The target is a calponin-homology (CH) domain-containing protein from Amniota.

Target sequence: PPKEKPKRPALDRRELTRPRLGPRAQSRKAIVEKFGGAASGPAPNIKRTGGTNAIKNMLLEWCRAKTRGYEHVDIVNFSSSWSSGLAFCALVHKFFPDAFDYAALTPENRRENFTLAFATAEKHADCAPLLEVDDMVRMSVPDSKCVYTYLQELYRSLVNKGLVKTKKR

Starting minibinder sequence: GDDDGLSEEERRRKRYYRVVEELAGRYYEAFGDLEKALEYAEIALRFFENDDNEEADAANDRMFLKYFLIEYDDQ

The two are predicted to dock like this:
Amino acid sequence: PPKEKPKRPALDRRELTRPRLGPRAQSRKAIVEKFGGAASGPAPNIKRTGGTNAIKNMLLEWCRAKTRGYEHVDIVNFSSSWSSGLAFCALVHKFFPDAFDYAALTPENRRENFTLAFATAEKHADCAPLLEVDDMVRMSVPDSKCVYTYLQELYRSLVNKGLVKTKKR
Amino acid sequence: GDDDGLSEEERRRKRYYRVVEELAGRYYEAFGDLEKALEYAEIALRFFENDDNEEADAANDRMFLKYFLIEYDDQ
């Protein structure tokens, strides 16, 4: 990841005592204290009747529906489908079509594609930039847990902006 | 830099902790409630640390549905 100090992260990870952050270090310390030998029990007790994959599949289908018709995008997973960065661009462009020219993008410009998508989502949807561009470029196939988590945050941000309706009948 | 010479496992773990730290901060800013922010950060951390753990996956998905006000249209 680019570690330049003029980047916009609110916290400079290099300036904090690793592995701690100010208020967030308190959060992490409390997590360690609470789950310090933490092979044990889930705190939230969801004895689910449905499988956990149902929610992942619904989010995947949502991503696929929103990017229908976008060239170079065929979302079938939370990993390789996102490797070029264009799936992120397409999804963000669907909600902010005036933010950039999707047709000008190419799948080979991975760094530029990730940078554009994450910056646009942050600027227009207030979506936290959870994924670092350097990490995404370094990996030929993105980490599916990280992609899934980012898309959850993007979805939440779009709901908060009123761009996605959640209580449809 | 800091990630030179890291093994892939070390890079993955560092990436996961960065994501959880950012989420914890965002949760704290959004909720104004440190205990709630910690609860969600713990759920995210367990999700990242466990690959085939049905309970950790379910907790993460419930957090997504319940707190972020997301309902599915069909299923």
């Amino acid at each position: 990841p680019p570690k330049e100090k003029p980047k916009r992260p609110a916290l400079d990870r290099r300036e904090l005592t690793r592995p701690r952050l100010g208020p967030r270090a308190q959060s992490r310390k409390a997590i360690v204290e609470k789950f310090g030998g933490a092979a044990s029990g889930p705190a939230p007790n969801i004895k689910r009747t449905g499988g956990t994959n149902a929610i992942k599949n619904m989010l995947l289908e949502w991503c696929r529906a929103k990017t229908r018709g976008y060239e170079h995008v065929d979302i079938v997973n939370f990993s390789s489908s996102w490797s070029s960065g264009l799936a992120f661009c397409a999804l963000v462009h669907k909600f902010f079509p005036d933010a950039f020219d999707y047709a000008a993008l190419t799948p080979e410009n991975r760094r530029e594609n990730f940078t554009l998508a994450f910056a646009t989502a942050e600027k227009h949807a207030d979506c936290a930039p959870l994924l670092e561009v350097d990490d995404m470029v370094r990996m030929s196939v993105p980490d599916s847990k990280c992609v899934y988590t980012y898309l959850q945050e993007l979805y939440r941000s779009l709901v908060n902006k009123g761009l996605v309706k959640t209580k449809k009948r | 830099g800091d990630d030179d010479g890291l093994s892939e496992e070390e890079r993955r773990r560092k990436r996961y902790y960065r994501v959880v730290e950012e989420l914890a901060g965002r949760y704290y800013e959004a909720f104004g409630d440190l205990e709630k922010a910690l609860e969600y950060a713990e759920i995210a951390l367990r999700f990242f640390e466990n690959d085939d753990n049905e309970e950790a996956d379910a907790a993460n998905d419930r957090m997504f549905l319940k707190y972020f006000l997301i309902e599915y249209d069909d299923q």

All structures and binding effects described here are predicted by computation, and none has been measured.

## Mutant 1

Problem. The starting design is the first template. What does R18E, a charge reversal in its helix 1, do?

Solution. It is predicted to weaken binding, so R18 stays. The arginine forms a salt bridge with target E132, whereas the glutamate loses that pairing and lies near target D135. This acidic patch probably favors a positive side chain and repels a negative one.

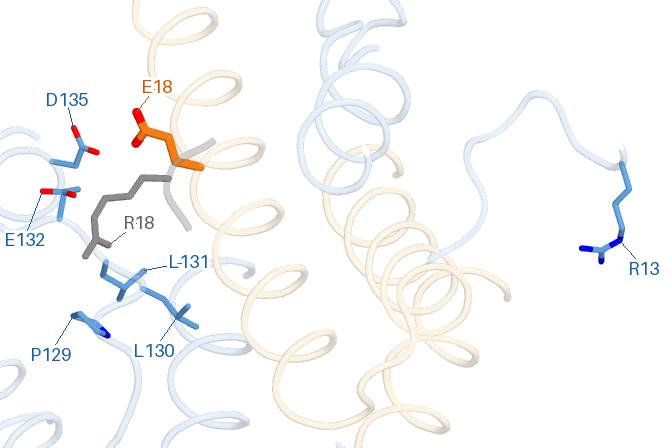
R18E near target E132 and D135, with the old side chain gray, the new one orange and target residues blue. Each close-up shows one of several predicted models, with close polar atoms joined by dashes; a bond that most other predictions lack is treated as absent in the text.

## Mutant 2

Problem. How does the template respond to D61A in helix 3?

Solution. Predicted binding is far weaker, and the substitution is dropped. Binder D61 rests against target I55 and hydrogen-bonds to target Y148. Alanine cannot make that side-chain bond, a plausible cause, although the mutant cannot be placed reliably enough to read its contacts.

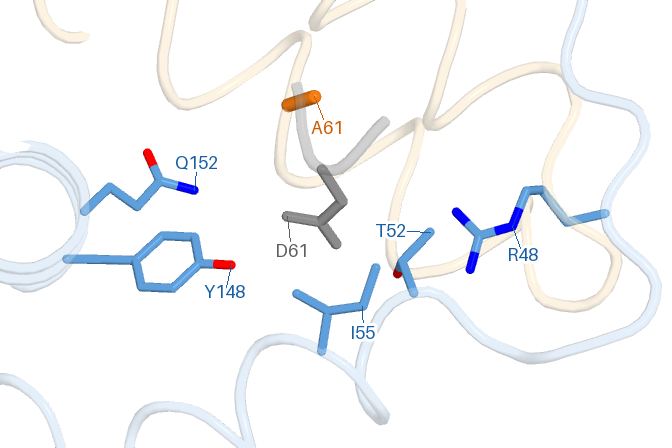
D61A laid onto the template's pose, near target I55, Y148 and Q152.

## Mutant 3

Problem. F48L exchanges an aromatic ring in binder helix 2 for a smaller, branched side chain. What follows?

Solution. The modelled interaction gets much stronger, and this mutant becomes the template. Binder F48 touches target K145, C146 and T149, and its backbone hydrogen-bonds to that lysine. Leucine stays against K145 and C146 but gives up the rest.

The binder also shifts, bringing its Y17 to target F35, its A24 to target I31 and its R26 to the backbone of target D126. The smaller side chain may let helix 1 settle more fully onto the target.

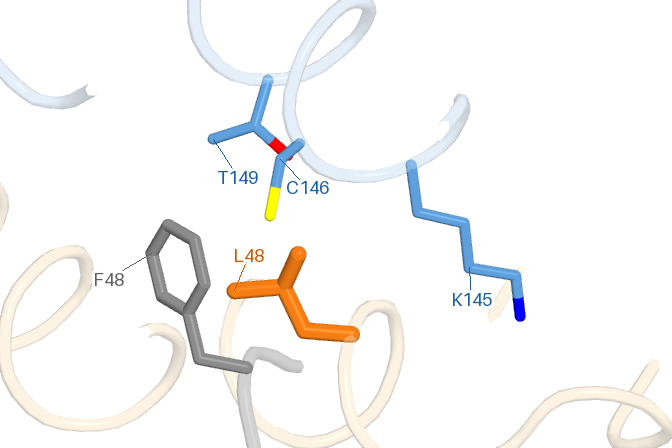
F48L beside target K145, C146 and T149.

## Mutant 4

Problem. What is the effect of removing a charge from binder helix 2 with E35N?

Solution. Predicted binding is about the same, and the template keeps E35. Neither side chain holds a lasting contact with the target, which may explain the indifference. The pose moves and adds contacts, such as binder I70 with target M58, to no clear benefit.

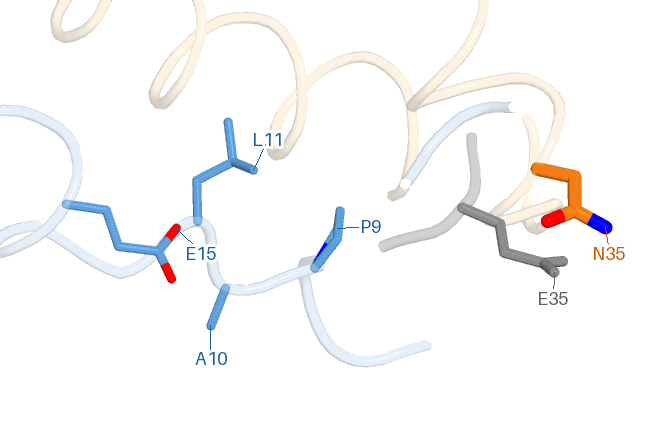
E35N with target P9, A10, L11 and E15.

## Mutant 5

Problem. How does R11A+E21T, both in binder helix 1, compare with the template?

Solution. It is predicted to bind far worse and is set aside. In the template, R11 lies near the similarly charged target R138, and E21 leans on target I31. The mutant has no dependable pose. Any relief of repulsion at position 11 is apparently outweighed, but the loss cannot be assigned to either substitution alone.

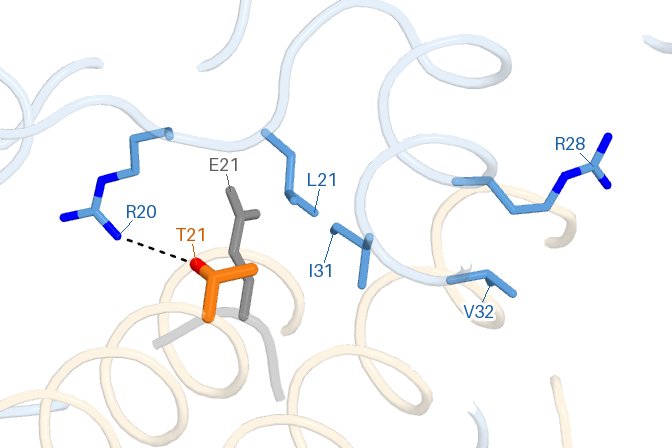
E21T near target R28, I31 and V32.

## Mutant 6

Problem. What happens with R26Y+Y72F, in the binder's helix 1 and C-terminal loop?

Solution. The modelled interaction gets much weaker, so neither is kept. Tyrosine at position 26 preserves the contact with target A128 but loses arginine's hydrogen bond to the backbone of target D126. F72 still meets target M58 and adds target L59 and Y155, while binder D61 loses a salt bridge to target K56. The lost polar links may outweigh the added hydrophobic contact, though the two substitutions are not separated.

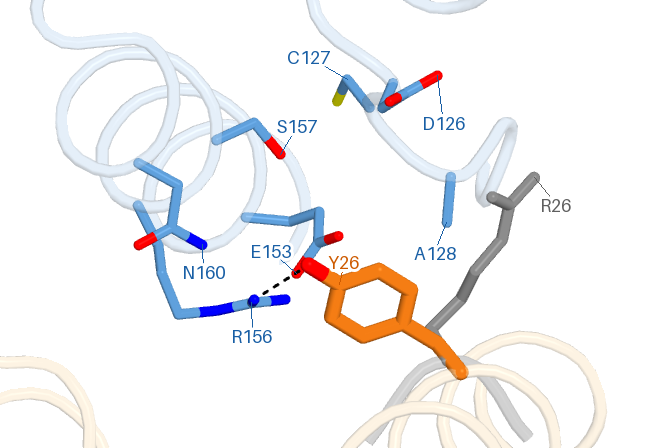
R26Y near target D126, A128 and E153.

## Mutant 7

Problem. V19I adds one carbon to a side chain in binder helix 1. Does it matter?

Solution. It is predicted to strengthen binding and joins the template. Valine touches target L130, while isoleucine also reaches target C146, probably filling the nonpolar space between them better. As the pose adjusts, binder E22 meets target A128 and L130, and binder R26 pairs with target D126, although binder R15 loses its salt bridge to target D143.

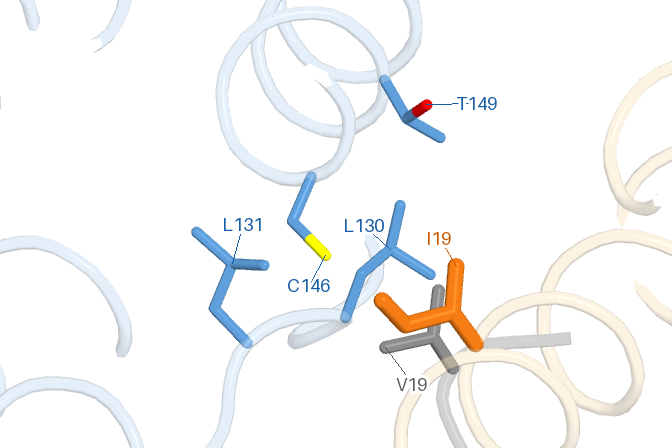
V19I beside target L130 and C146.

## Mutant 8

Problem. F68A+L69G trims two large side chains where binder helix 3 runs into a loop. What is the result?

Solution. Predicted binding is stronger, and both substitutions are carried forward. Binder F68 lies against target Y155 and R156, and alanine retains only the latter. The backbone hydrogen bond from binder L69 to target Y155 disappears, and glycine merely grazes target T166.

These local losses do not explain the gain. It may come from the altered pose, in which target E153 forms a salt bridge with binder R26 and a hydrogen bond with binder Y67. Neither substitution can be credited alone.

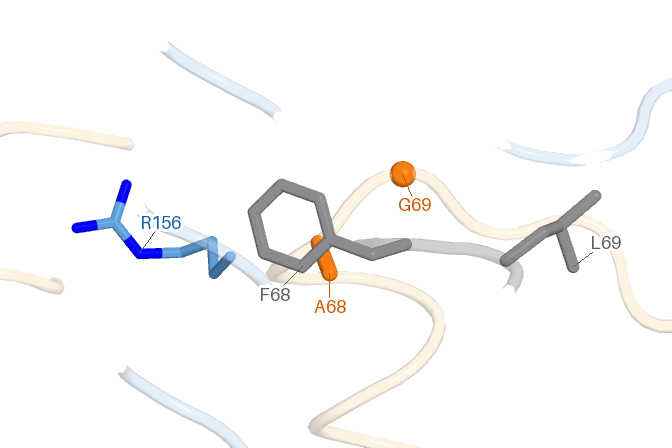
F68A+L69G near target R156, with the old binder laid onto the new pose.

## Mutant 9

Problem. How does Y67Q, in binder helix 3, fare?

Solution. It scores about level with the template, which retains Y67. Tyrosine hydrogen-bonds to target E153 and R156, whereas glutamine only rests against R156. New links elsewhere, including a salt bridge from binder E22 to target R24, may offset the loss.

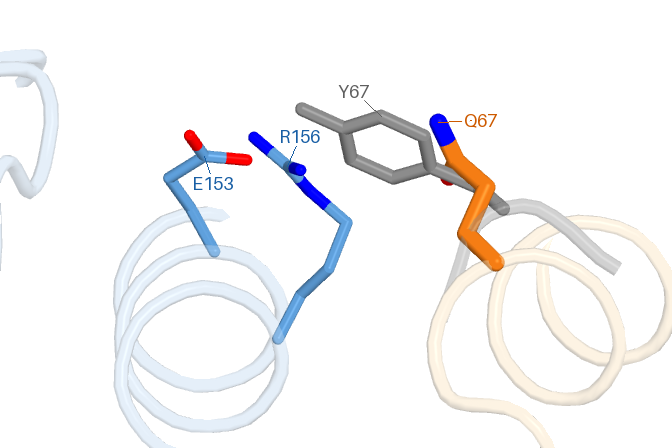
Y67Q beside target E153 and R156.

## Mutant 10

Problem. F47L+L48M changes neighboring hydrophobic residues in binder helix 2. What does the pair do?

Solution. It is predicted to weaken binding greatly and is not adopted. Binder F47 contacts target K145 and Y148, with a backbone hydrogen bond to the lysine, while leucine keeps only Y148. At position 48, methionine holds target K145 but loses target C146. The hydrogen bond from binder D61 to target Y148 also goes. This patch seems to need a particular shape as well as hydrophobicity, though either substitution could be responsible.

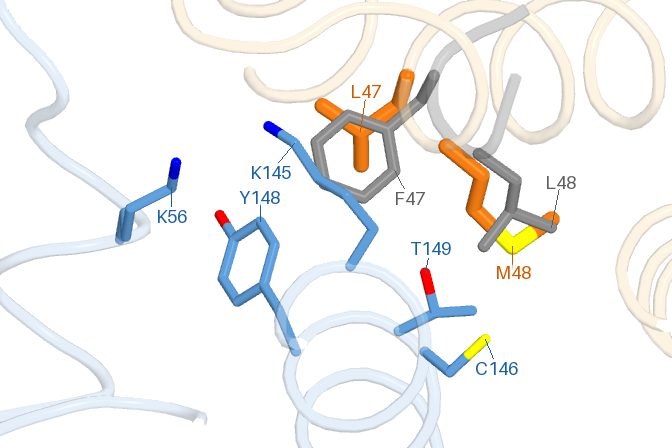
F47L+L48M near target K145, C146 and Y148.

## Mutant 11

Problem. What if binder helix 3 receives a long, nonpolar side chain through D61M?

Solution. The mutant scores far below the template, so D61 remains. Here the aspartate touches target I55, hydrogen-bonds to target Y148 and forms a salt bridge with target K56. With methionine, the binder's placement is uncertain. Since alanine also fares badly, the likely requirement is the carboxylate, which neither replacement offers.

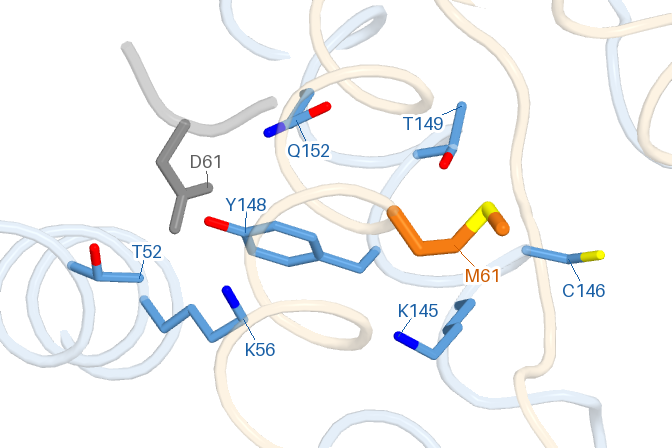
D61M laid onto the template's pose, near target K56 and Y148.

## Mutant 12

Problem. What comes of E21L in binder helix 1?

Solution. Predicted binding is much weaker, and the template stands. Binder E21 now forms a salt bridge with target R28, despite the nearby negative charge of target E15. Leucine finds no stable partner, and binder Y16 loses its hydrogen bond to target D143. Glutamate probably helps hold helix 1 in place, which would also fit the result for R11A+E21T.

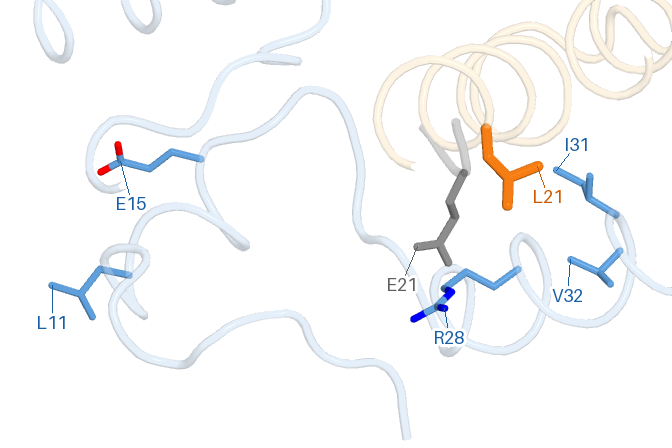
E21L near target E15, R28 and I31.

## Mutant 13

Problem. How does the template take E21G+R26W, both in helix 1?

Solution. The modelled interaction gets far weaker, and both are discarded. Glycine gives up the salt bridge to target R28. Tryptophan lies against target R8, A128, E153 and R156, but cannot reproduce arginine's salt bridges to target D126 and E153. Lost charge pairing is a reasonable explanation, but because replacing E21 alone is already costly, the share due to R26W is unknown.

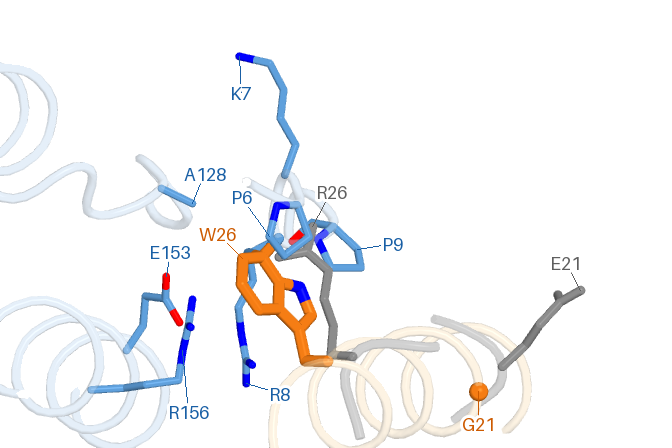
E21G+R26W with target R8, A128, E153 and R156, the old binder laid onto the new pose.

## Mutant 14

Problem. What does N50V do in the loop after binder helix 2?

Solution. Predicted binding hardly changes, and N50 is retained. Its backbone hydrogen bond to target K145 gives way to a glancing contact from valine. That lysine also trades a salt bridge with binder D57 for one with binder D51, suggesting that it can accept alternative partners.

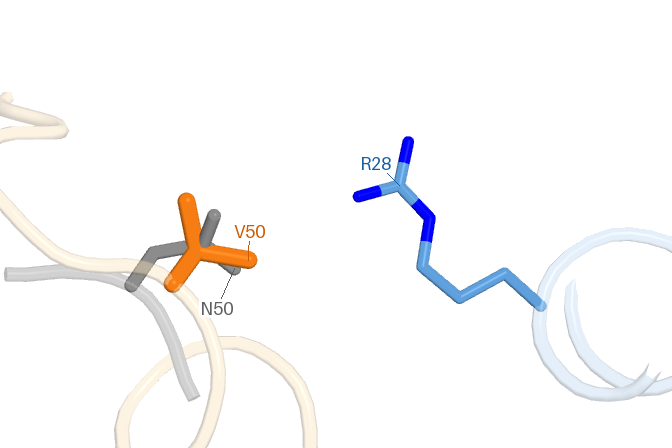
N50V with target R28, the old binder laid onto the new pose.

## Mutant 15

Problem. D57Q replaces an acid with an amide in binder helix 3. How does it compare?

Solution. It is predicted to bind about as well as the template, which stays unchanged. Glutamine loses the salt bridge to target K145 and only brushes target K56 and Y148. Binder D51 again pairs with K145, which may compensate.

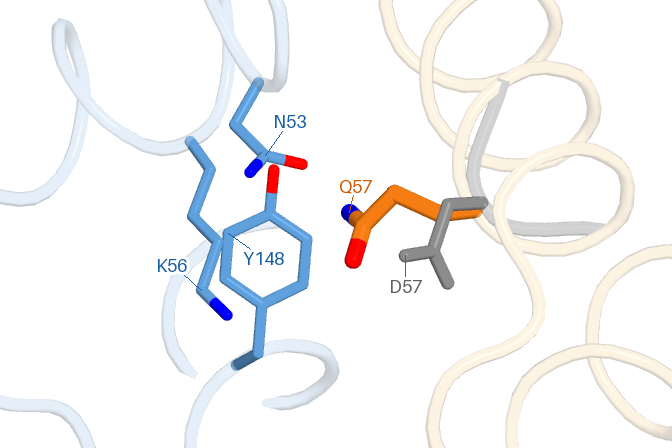
D57Q near target N53, K56 and Y148, with the old binder laid onto the new pose.

## Mutant 16

Problem. What is the effect of placing a ring in binder helix 2 with E42F?

Solution. The modelled interaction is about as strong as before, and E42 stays. Glutamate touches target F35 and forms a salt bridge with target K34, while phenylalanine keeps only the F35 contact. Contact between the rings may make up for the lost charge pair.

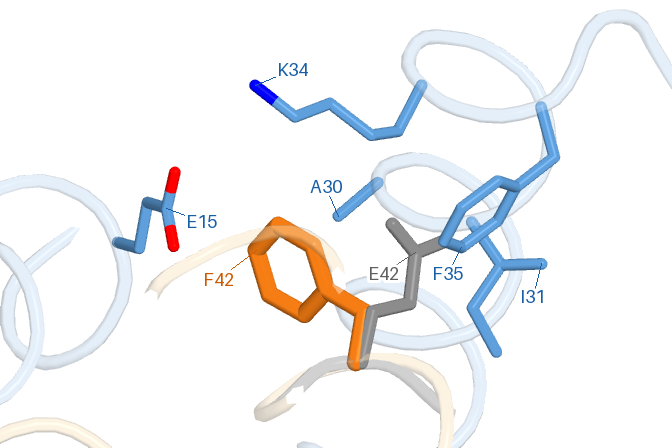
E42F near target K34 and F35, with the old binder laid onto the new pose.

## What the predictions favor

The best design of the series carries V19I+F48L+F68A+L69G. It is predicted to bind far better than the start, with a confidently modelled interface.

Final sequence: GDDDGLSEEERRRKRYYRIVEELAGRYYEAFGDLEKALEYAEIALRFLENDDNEEADAANDRMFLKYAGIEYDDQ

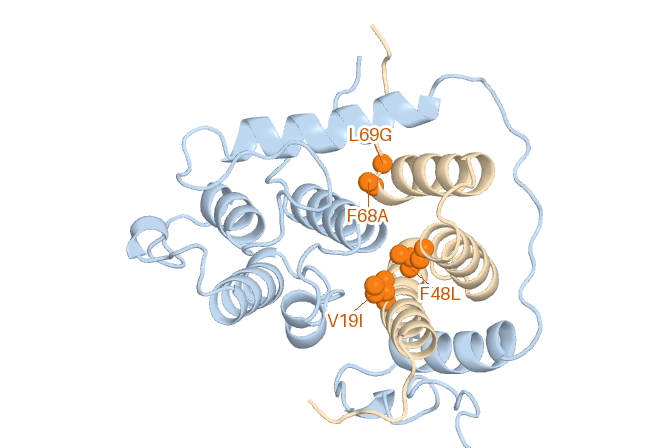
The whole final complex, with the target pale blue, the binder pale orange and the side chains that differ from the start as orange spheres.

Around target L130, K145, C146 and Y148, the predictions favor closely fitted hydrophobic side chains: isoleucine at binder position 19, leucine at 48 and, on the evidence of a double mutant, phenylalanine at 47. Small residues at 68 and 69 are favored as a pair.

They also favor matched charges, with binder D61 facing target K56 and Y148, binder E21 facing target R28, and binder R18 facing target E132. Binder R26, near target D126 and E153, looks worth keeping, although it is never changed alone. Binder positions 35, 42, 50, 57 and 67 each tolerate the one substitution tried. The changes to avoid are nonpolar replacements at 21 or 61, an acid at 18 and, less certainly, an aromatic ring at 26 or reshaping 47 and 48 together.